User: The target is MSMEG_5790/MSMEI_5637, an uncharacterized protein from Mycolicibacterium smegmatis. What site does this antibody Fv face?

Target: MPAGVDLEKETVITGRVVDGSGQAVGGAFVRLLDGSDEFTAEVVASATGDFRFFAAPGTWTVRALSSAGNGNVTVAPTGAGIHEVDVKVA

Starting Fv: VH: EVQLVQSGAEVKKPGSSVKVSCKASGGIFSKFVISWVRQAPGQGLEWMGVIIPRIRESDYAQKFQGRVTITADESTSTAYMELSSLRSEDTAVYYCARYPSLSSENSEAYWGQGTLVTVSS VL: NFMLTQPHSVSESPGKTVTISCTRSSGTLNPLMVQWYQQRPGSAPTTVIYRASNRPSGVPDRFSGSIDSSSNSASLTISGLKTEDEADYYCQSQSSKDYGVVFGGGTKLTVL

Predicted complex (target, then binder):
Amino acid sequence: MPAGVDLEKETVITGRVVDGSGQAVGGAFVRLLDGSDEFTAEVVASATGDFRFFAAPGTWTVRALSSAGNGNVTVAPTGAGIHEVDVKVA
Amino acid sequence: EVQLVQSGAEVKKPGSSVKVSCKASGGIFSKFVISWVRQAPGQGLEWMGVIIPRIRESDYAQKFQGRVTITADESTSTAYMELSSLRSEDTAVYYCARYPSLSSENSEAYWGQGTLVTVSS
Amino acid sequence: NFMLTQPHSVSESPGKTVTISCTRSSGTLNPLMVQWYQQRPGSAPTTVIYRASNRPSGVPDRFSGSIDSSSNSASLTISGLKTEDEADYYCQSQSSKDYGVVFGGGTKLTVL
């Protein structure tokens, strides 16, 4: 639980970037795209493939660009809290 | 301070290739996103392609697909752009430009000094 | 892909204000991915505005940027024009899905 995060108010999208065998892929560039596929934020995934975004409820696409390939996944948080989603790259 | 220093001017014949280097200092090279941009005399800026050194991913503008190769060497903090099958219309100043890949506070691009490539018979 | 359209040239007198437009042809112009560059003759471009409205350190506050979503355009405004502002100005945006870059055609600013 990160310091200063109010999960009663904040919507958090988190997960891991993984390859086709389910192995974590570190260091991927991970973008958050809104419902119109427009850029909102970017982070670099940790060495263990972890990423995190703060986003309003709604439909989002998480897109990863990595040495193991690219991938994306749609996630649609309806309210505050942690919303976990993995991104498979190939 | 981030600095991008490019290799010197080149004169080339049609049909040959040119490889321009771009050495970065003053930052963490693996966090860079390096674009190559050219400018023909009296013309505007034209994007050629990009490399993300950390993941060794390159992408190219459609116009240059098949003729351009962009690479990076993390050990020397240097990006390279190679353009093959040169024509007279490839005469231009070639720039590298670094984009920060993270953090909104450092989103401004930094530009190399430019490399004049002249293609003449 | 999309295009960014700028006027070919603009001119104005010292002390006055000029606005240079940059209109995206398709899809929504993303303020987080809009930059403006100044290029003086013989020199590399330098950033005067990033993320639509932010000034880098050392850029005078008479340079400002804005977005008009109804016209799908960005604007660079230069107030209190000085002769040293005479240059070419380029807007630039990026693809939201990858690191593809699009430049506007450039605008030559003449300070009369």
């Amino acid at each position: 639980m990160p310091a200063g995060v109010d999960l009663e108010k904040e919507t958090v999208i988190t997960g891991r970037v993984v390859d086709g065998s389910g192995q974590a892929v570190g260091g991927a560039f991970v973008r958050l795209l809104d419902g119109s596929d427009e850029f909102t934020a970017e982070v670099v995934a940790s060495a263990t493939g972890d990423f995190r975004f703060f986003a309003a409820p709604g439909t989002w696409t998480v897109r990863a660009l990595s040495s193991a390939g690219n991938g994306n996944v749609t996630v649609a948080p309806t309210g505050a809290g942690i919303h976990e989603v993995d991104v498979k790259v190939a | 301070e981030v600095q991008l220093v490019q290799s010197g001017a080149e004169v080339k014949k049609p049909g040959s290739s040119v490889k321009v280097s771009c050495k970065a200092s003053g930052g963490i090279f693996s966090k860079f996103v390096i674009s190559w941009v050219r400018q023909a005399p009296g013309q505007g800026l034209e994007w050629m392609g990009v490399i993300i050194p950390r993941i060794r991913e390159s992408d190219y503008a459609q116009k240059f697909q098949g003729r351009v190769t962009i690479t990076a060497d993390e050990s020397t903090s240097t990006a390279y752009m190679e353009l093959s099958s040169l024509r007279s219309e490839d005469t231009a100043v070639y720039y590298c430009a670094r984009y920060p890949s993270l953090s909104s506070e450092n989103s401004e691009a930094y530009w190399g000094q430019g490399t004049l490539v002249t293609v003449s018979s | 892909n999309f295009m960014l359209t700028q006027p070919h040239s603009v001119s104005e007198s010292p002390g006055k204000t000029v606005t240079i437009s940059c209109t995206r042809s398709s899809g929504t112009l993303n303020p987080l991915m809009v930059q403006w560059y100044q290029q003086r003759p013989g020199s590399a471009p330098t950033t005067v505005i990033y993320r639509a409205s932010n000034r880098p350190s050392g850029v005078p506050d008479r340079f400002s940027g804005s977005i008009d979503s109804s016209s799908n355009s960005a604007s660079l405004t230069i107030s209190g024009l000085k002769t040293e502002d005479e240059a070419d100005y380029y807007c630039q945006s990026q693809s939201s899905k990858d690191y593809g870059v699009v430049f506007g055609g450039g605008t030559k600013l003449t300070v009369l």

Expert: The site spans strands and loops, mixing the target's hydrophobic Phe29, Phe39, Val44 and Leu65 with its charged Arg31, Asp37, Glu38, Glu42 and Arg63. Binder residues are marked HC for heavy chain or LC for light chain, and numbered sequentially along each. All structures and binding outcomes here are computed, not measured.

User: Where does the LC Met33Glu mutant stand relative to the start?

Expert: Level, with equally poor predicted binding. Neither design docks convincingly, so no contacts explain this CDR-L1 replacement. The start remains the running best.

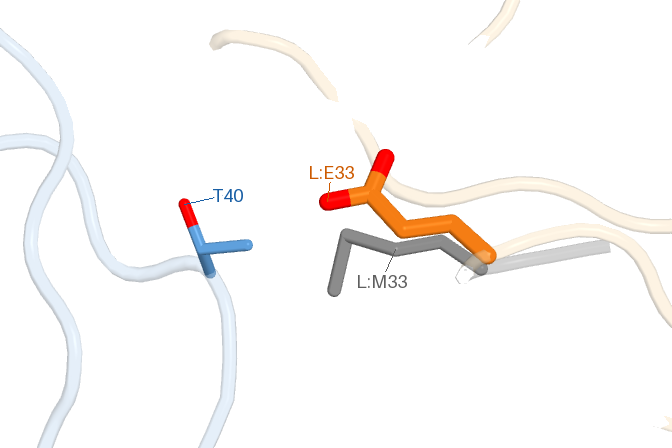
LC Met33Glu near target Thr40, with the old binder laid onto the new pose, the old side chain gray, the new orange and the target blue. Here and below, any dashes link polar atoms that lie close in one sampled model; a bond that most other predictions lack is treated as absent in the text.

User: Would HC Ile52Leu, Arg56Asp and Ser101Pro make a stronger or weaker binder?

Expert: Neither; predicted binding is comparable. Reshaping a hydrophobic side chain and reversing a charge in CDR-H2, with proline added to CDR-H3, still yields no reliable pose. None is kept.

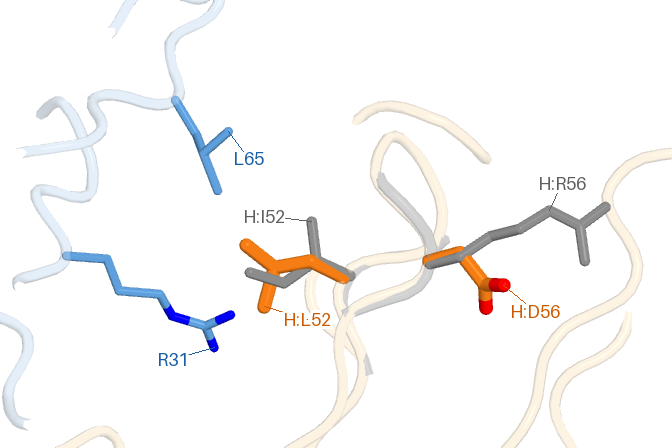
HC Ile52Leu and Arg56Asp with target Arg31 and Leu65, the old binder overlaid on the new pose.

User: Does HC Ser101Pro alone strengthen binding?

Expert: Yes, predicted binding strengthens, making this the running best. A credible pose appears, with the proline grazing target Glu42. Proline restricts the backbone, so it may hold CDR-H3 in a useful shape. Apparently one or both CDR-H2 replacements cancel that benefit in the previous mutant.

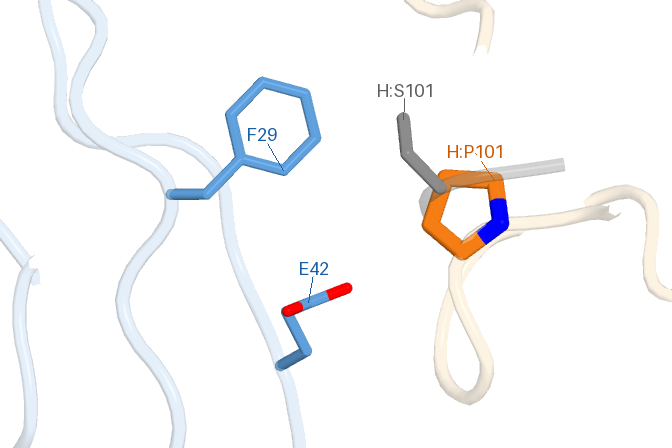
HC Ser101Pro with target Phe29 and Glu42.

User: Where do HC Glu57Val and LC Met33Leu put the design?

Expert: Far ahead in predicted binding, and both carry forward. In CDR-H2, a glutamate that only brushes target Asn70 becomes a valine resting against target Leu65, a good hydrophobic match. The leucine lies against target Phe39, as methionine does, and LC Asn30 gains a hydrogen bond to target Glu38. This mutant alone cannot divide the credit.

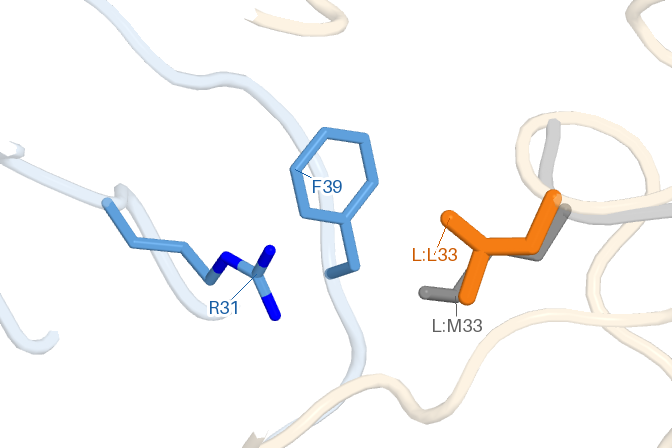
LC Met33Leu with target Arg31 and Phe39.

User: With HC Ser30Tyr, is the binder stronger or weaker?

Expert: Neither, by prediction, so serine stays. This CDR-H1 position goes from skimming target Phe29 to leaning on target Val44. LC Lys97 gains a salt bridge to target Asp37, but HC Val57 leaves target Leu65, so the changes may offset each other.

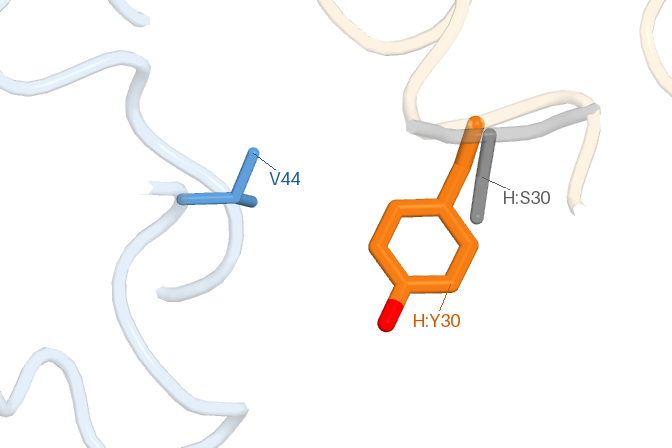
HC Ser30Tyr with target Val44.

User: Do LC Leu32Lys and Asp98Ser strengthen binding?

Expert: No, modelled binding stays about the same, and neither is kept. Lysine's long hydrocarbon stem can cover target Phe39 and Thr40 as leucine does. In CDR-L3, the hydrogen bond from LC position 98 to target Arg31 uses the binder's backbone and survives. LC Lys97 gains target Leu33 and Asp37, while HC Val57 loses target Leu65 and LC Ser95 its bond to target Arg31.

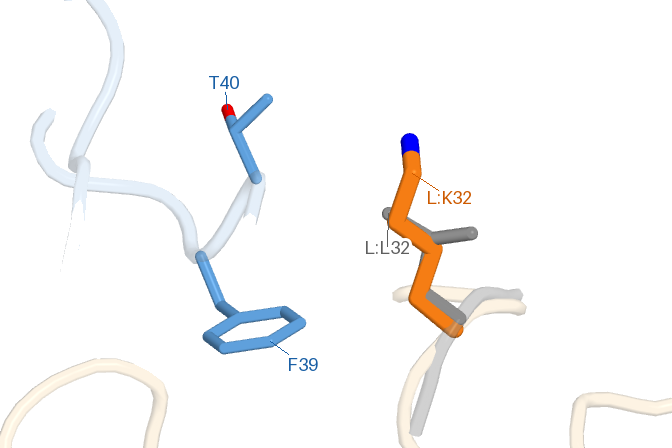
LC Leu32Lys with target Phe39 and Thr40.

User: Where does LC Lys97Gln stand against the running best?

Expert: Slightly behind in the predictions, so lysine stays. Its backbone hydrogen bond to target Arg63 gives way to a bond from glutamine to the backbone of target Asp37, and HC Pro101 loses target Val44. Removing a positive charge near an acidic loop may contribute.

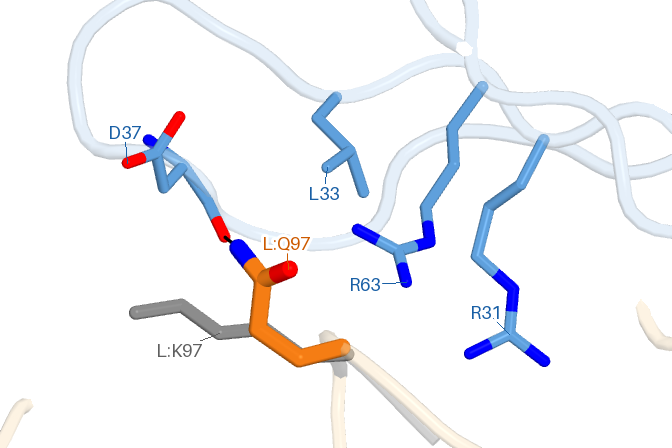
LC Lys97Gln with target Arg31, Leu33, Asp37 and Arg63.

User: Would HC Val57Glu with LC Tyr99Ala be stronger or weaker?

Expert: Far weaker by prediction, with no dependable pose, and both are dropped. The CDR-L3 tyrosine lies against target Arg31, Glu42 and Leu65 and hydrogen bonds to that glutamate, which alanine's methyl group cannot reproduce. The valine beside target Leu65 also becomes charged. Either change could be responsible.

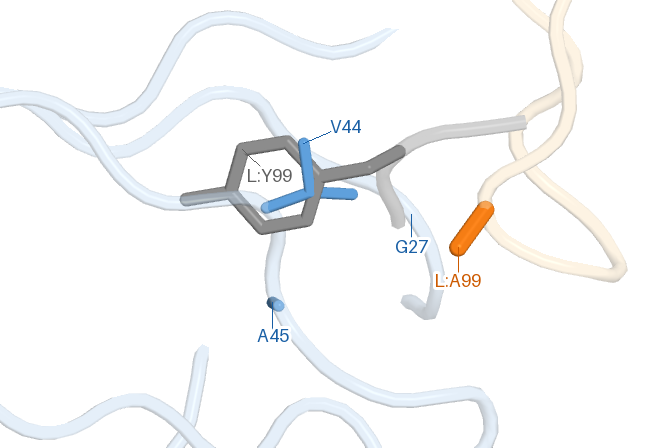
LC Tyr99Ala with target Gly27, Val44 and Ala45, the old binder overlaid on the new pose.

User: Does HC Ser58Thr with LC Leu32Asp and Asp98Ser strengthen binding?

Expert: No, predicted binding weakens, and none is kept. HC position 58 makes no lasting contact, and LC Ser98 retains the backbone bond. Short, charged LC Asp32 hardly reaches target Phe39 and Thr40, making it a plausible but unproven cause. Despite new polar contacts elsewhere, LC Asn30 loses target Glu38, LC Tyr99 target Leu65, and HC Pro101 target Val44.

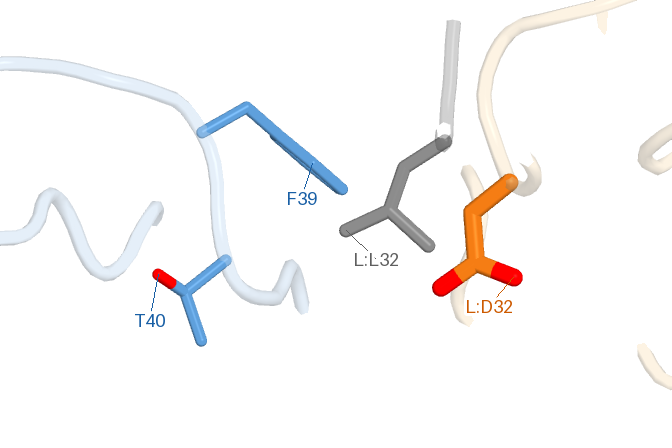
LC Leu32Asp with target Phe39 and Thr40.

User: How does LC Ser95Glu compare with the running best?

Expert: It is predicted to be slightly ahead, and carries forward. This CDR-L3 position trades its backbone hydrogen bond to target Arg31 for a glancing contact, while LC Lys97 settles against target Leu33 and forms a salt bridge with target Asp37. The benefit may be indirect, although that bridge also appears in mutants that do not improve.

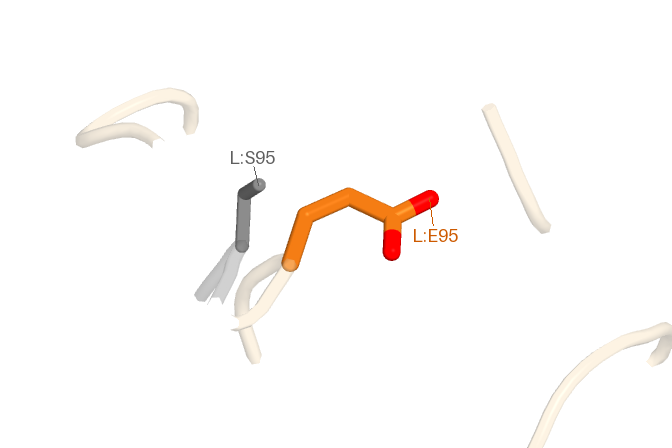
LC Ser95Glu, with no target residue close enough to draw.

User: Would HC Pro53Leu, Arg56Gly and Pro100Leu give a stronger or weaker binder?

Expert: Much weaker, as modelled, so none stays. These positions have no stable target contact before or after. Removing prolines and adding glycine may loosen CDR-H2 and CDR-H3. Contacts do shift: HC Arg54 gains target Phe29 and Val44, while HC Ser103, LC Lys97 and LC Tyr99 lose their packing against target Ala41, Leu33 and Arg31, respectively.

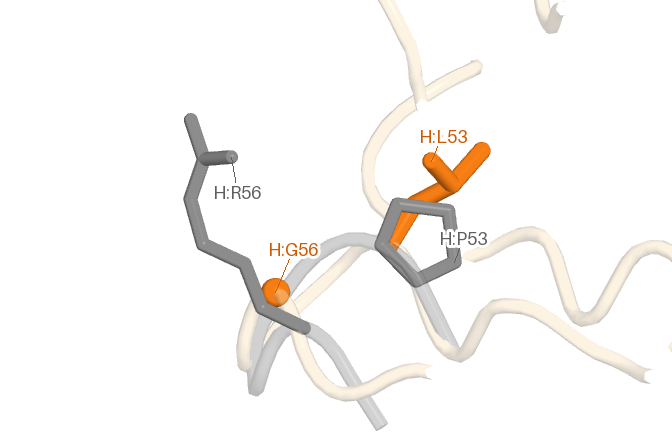
HC Pro53Leu and Arg56Gly, with no target residue close enough to draw.

User: Does LC Leu33Met strengthen binding?

Expert: No, computed binding gets far weaker, so leucine stays. Both side chains meet target Phe39, but with methionine, HC Val33, HC Ser103 and LC Lys97 lose packing against target Phe29, Ala41 and Leu33, despite new backbone hydrogen bonds elsewhere. This reversal isolates the leucine's importance. Its branched, less flexible shape may seat the whole interface better.

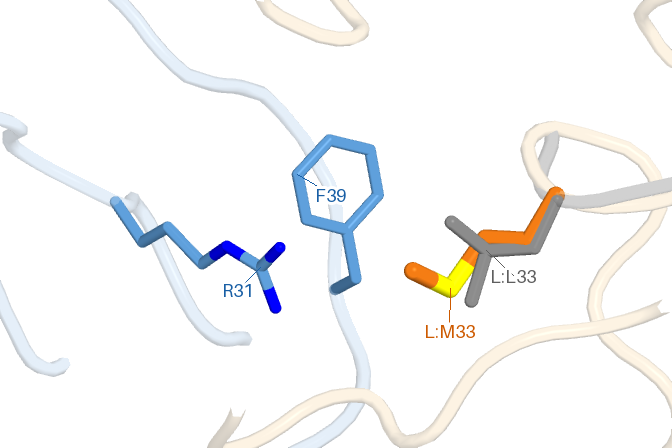
LC Leu33Met with target Arg31 and Phe39.

User: Where does the LC Asn54Glu mutant stand?

Expert: Level with the running best in predicted binding, and it is not kept. Neither residue at this CDR-L2 position engages the target steadily. Hydrogen bonding to target Glu42 passes from HC Ser103 to HC Leu102 and some packing is lost, with no evident net effect.

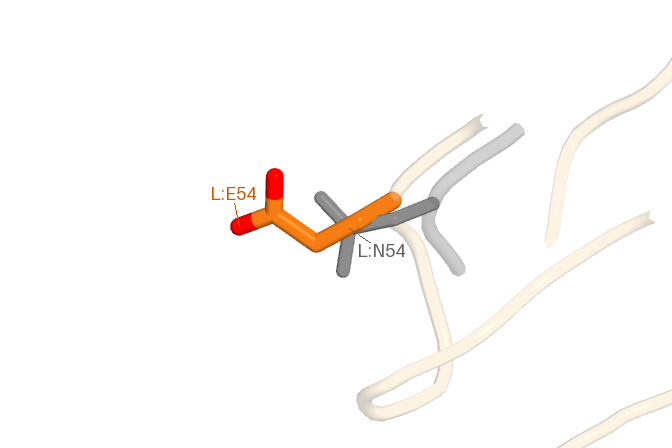
LC Asn54Glu, with no target residue close enough to draw.

User: Would you call HC Val33Ile with LC Leu32Lys and Val101Leu stronger or weaker?

Expert: Stronger in the predictions, and all three carry forward. In CDR-H1, isoleucine keeps valine's contact with target Phe29 and may fill the space better. The lysine preserves packing against target Phe39 and Thr40, while LC position 101 stays off the interface. HC Arg54 gains a hydrogen bond to the backbone of target Gly26. No single replacement can be credited.

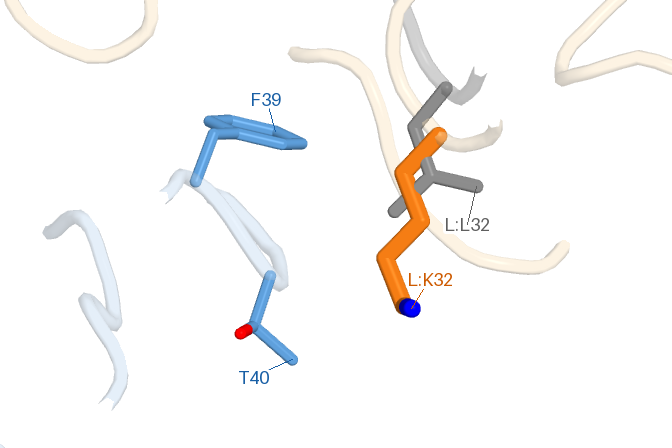
LC Leu32Lys with target Phe39 and Thr40.

User: Does LC Thr28Ser strengthen binding?

Expert: No, binding is expected to weaken, so threonine stays. Neither residue holds a target contact, yet LC Asn30 loses its bond to target Glu38, and HC Arg54 loses target Gly26 and Gly27. Threonine may support the shape of CDR-L1, but the contacts give no direct explanation.

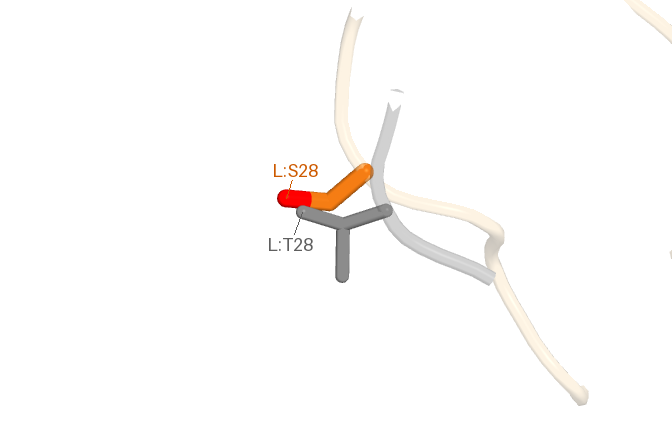
LC Thr28Ser, with no target residue close enough to draw.

User: Where does LC Lys97Ile fall relative to the running best?

Expert: Behind in predicted binding, and it is dropped. Isoleucine keeps the backbone bond to target Arg63 but loses the packing against target Leu33 and Asp37 and the salt bridge to the latter. CDR-H2 contacts also rearrange. Together with the glutamine result, this suggests that length and positive charge suit this position.

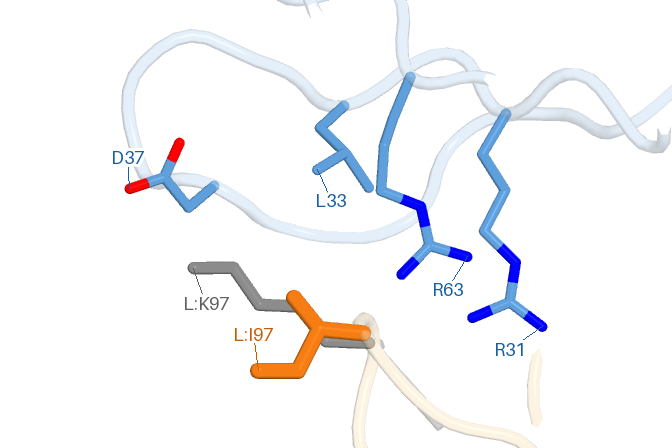
LC Lys97Ile with target Arg31, Leu33, Asp37 and Arg63.

User: Would HC Ser103Arg with LC Tyr99Arg bind more strongly or more weakly?

Expert: Far more weakly, by prediction, so neither stays. HC Arg103 reaches across target Ala41, Glu42 and Val43, where serine only brushes the glutamate. LC Arg99 forms a salt bridge with target Glu42, but gives up tyrosine's contact with target Leu65 and puts positive charge beside target Arg31. Repulsion plausibly outweighs the added contacts, though neither replacement is tested alone.

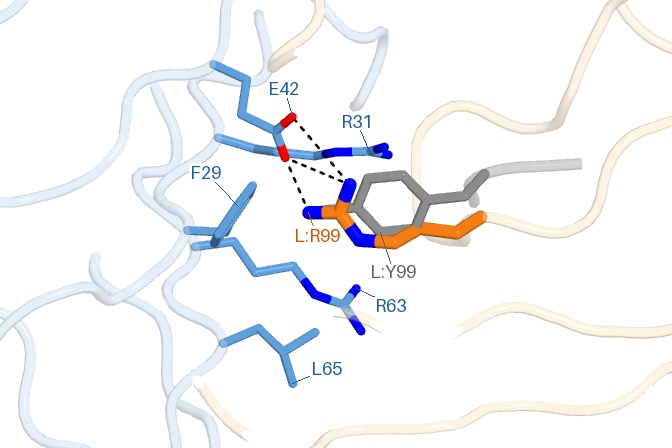
LC Tyr99Arg with target Phe29, Arg31, Glu42, Arg63 and Leu65.

User: Do HC Arg56Asp and Glu105Pro with LC Asp98Ser strengthen binding?

Expert: No, predicted binding is probably weaker, and none is kept. Neither HC position contacts the target consistently, and LC Ser98 keeps the backbone bond to target Arg31. HC Ile33 loses target Phe29, and HC Arg54 moves from target Gly26 and Gly27 onto that ring, perhaps reflecting altered loop shapes.

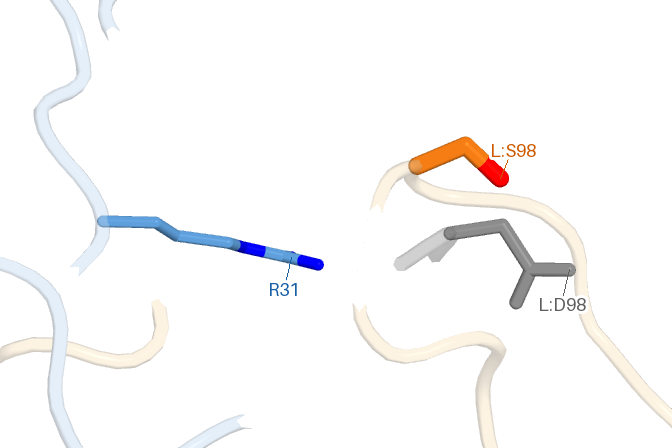
LC Asp98Ser with target Arg31.

User: Which design is best overall?

Expert: The one carrying HC Val33Ile, Glu57Val and Ser101Pro with LC Leu32Lys, Met33Leu, Ser95Glu and Val101Leu. It is predicted to bind far better than the start, through a confidently modelled interface.

Its sequence: VH: EVQLVQSGAEVKKPGSSVKVSCKASGGIFSKFIISWVRQAPGQGLEWMGVIIPRIRVSDYAQKFQGRVTITADESTSTAYMELSSLRSEDTAVYYCARYPPLSSENSEAYWGQGTLVTVSS VL: NFMLTQPHSVSESPGKTVTISCTRSSGTLNPKLVQWYQQRPGSAPTTVIYRASNRPSGVPDRFSGSIDSSSNSASLTISGLKTEDEADYYCQSQESKDYGLVFGGGTKLTVL

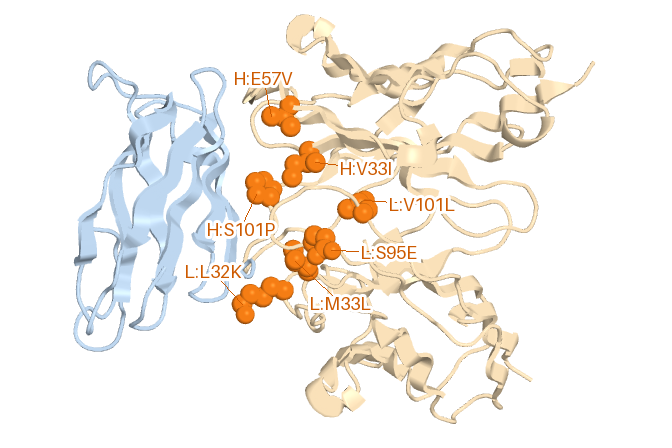
The whole final complex, with the target pale blue, the binder pale orange and side chains that differ from the start as orange spheres.

User: What does this target want from a binder?

Expert: The predictions favor hydrophobic cover for the target's Phe29 and Phe39. HC Ile33, Ile52, Ile55 and Pro101 surround the first, with the proline also lying along target Glu42 to Val44. HC Leu102, LC Leu33 and LC Lys32 cover the second. Leucine is strongly preferred to methionine at LC position 33, while LC position 32 accepts leucine or lysine.

They also favor matched polar partners: LC Asn30 and Ser96 hydrogen bonding to target Glu38, a long, positive LC Lys97 at target Asp37, and an aromatic LC Tyr99 spanning target Arg31, Glu42 and Leu65. The binder's backbone adds hydrogen bonds to target Arg31, Glu42 and Arg63.

They disfavor serine at LC position 28 and glutamine or isoleucine at LC position 97. On the less certain evidence of combined replacements, they also argue against aspartate at LC position 32, alanine or arginine at LC position 99, and disturbing HC Pro53, Arg56 or Pro100, which may shape the loops without steadily touching the target.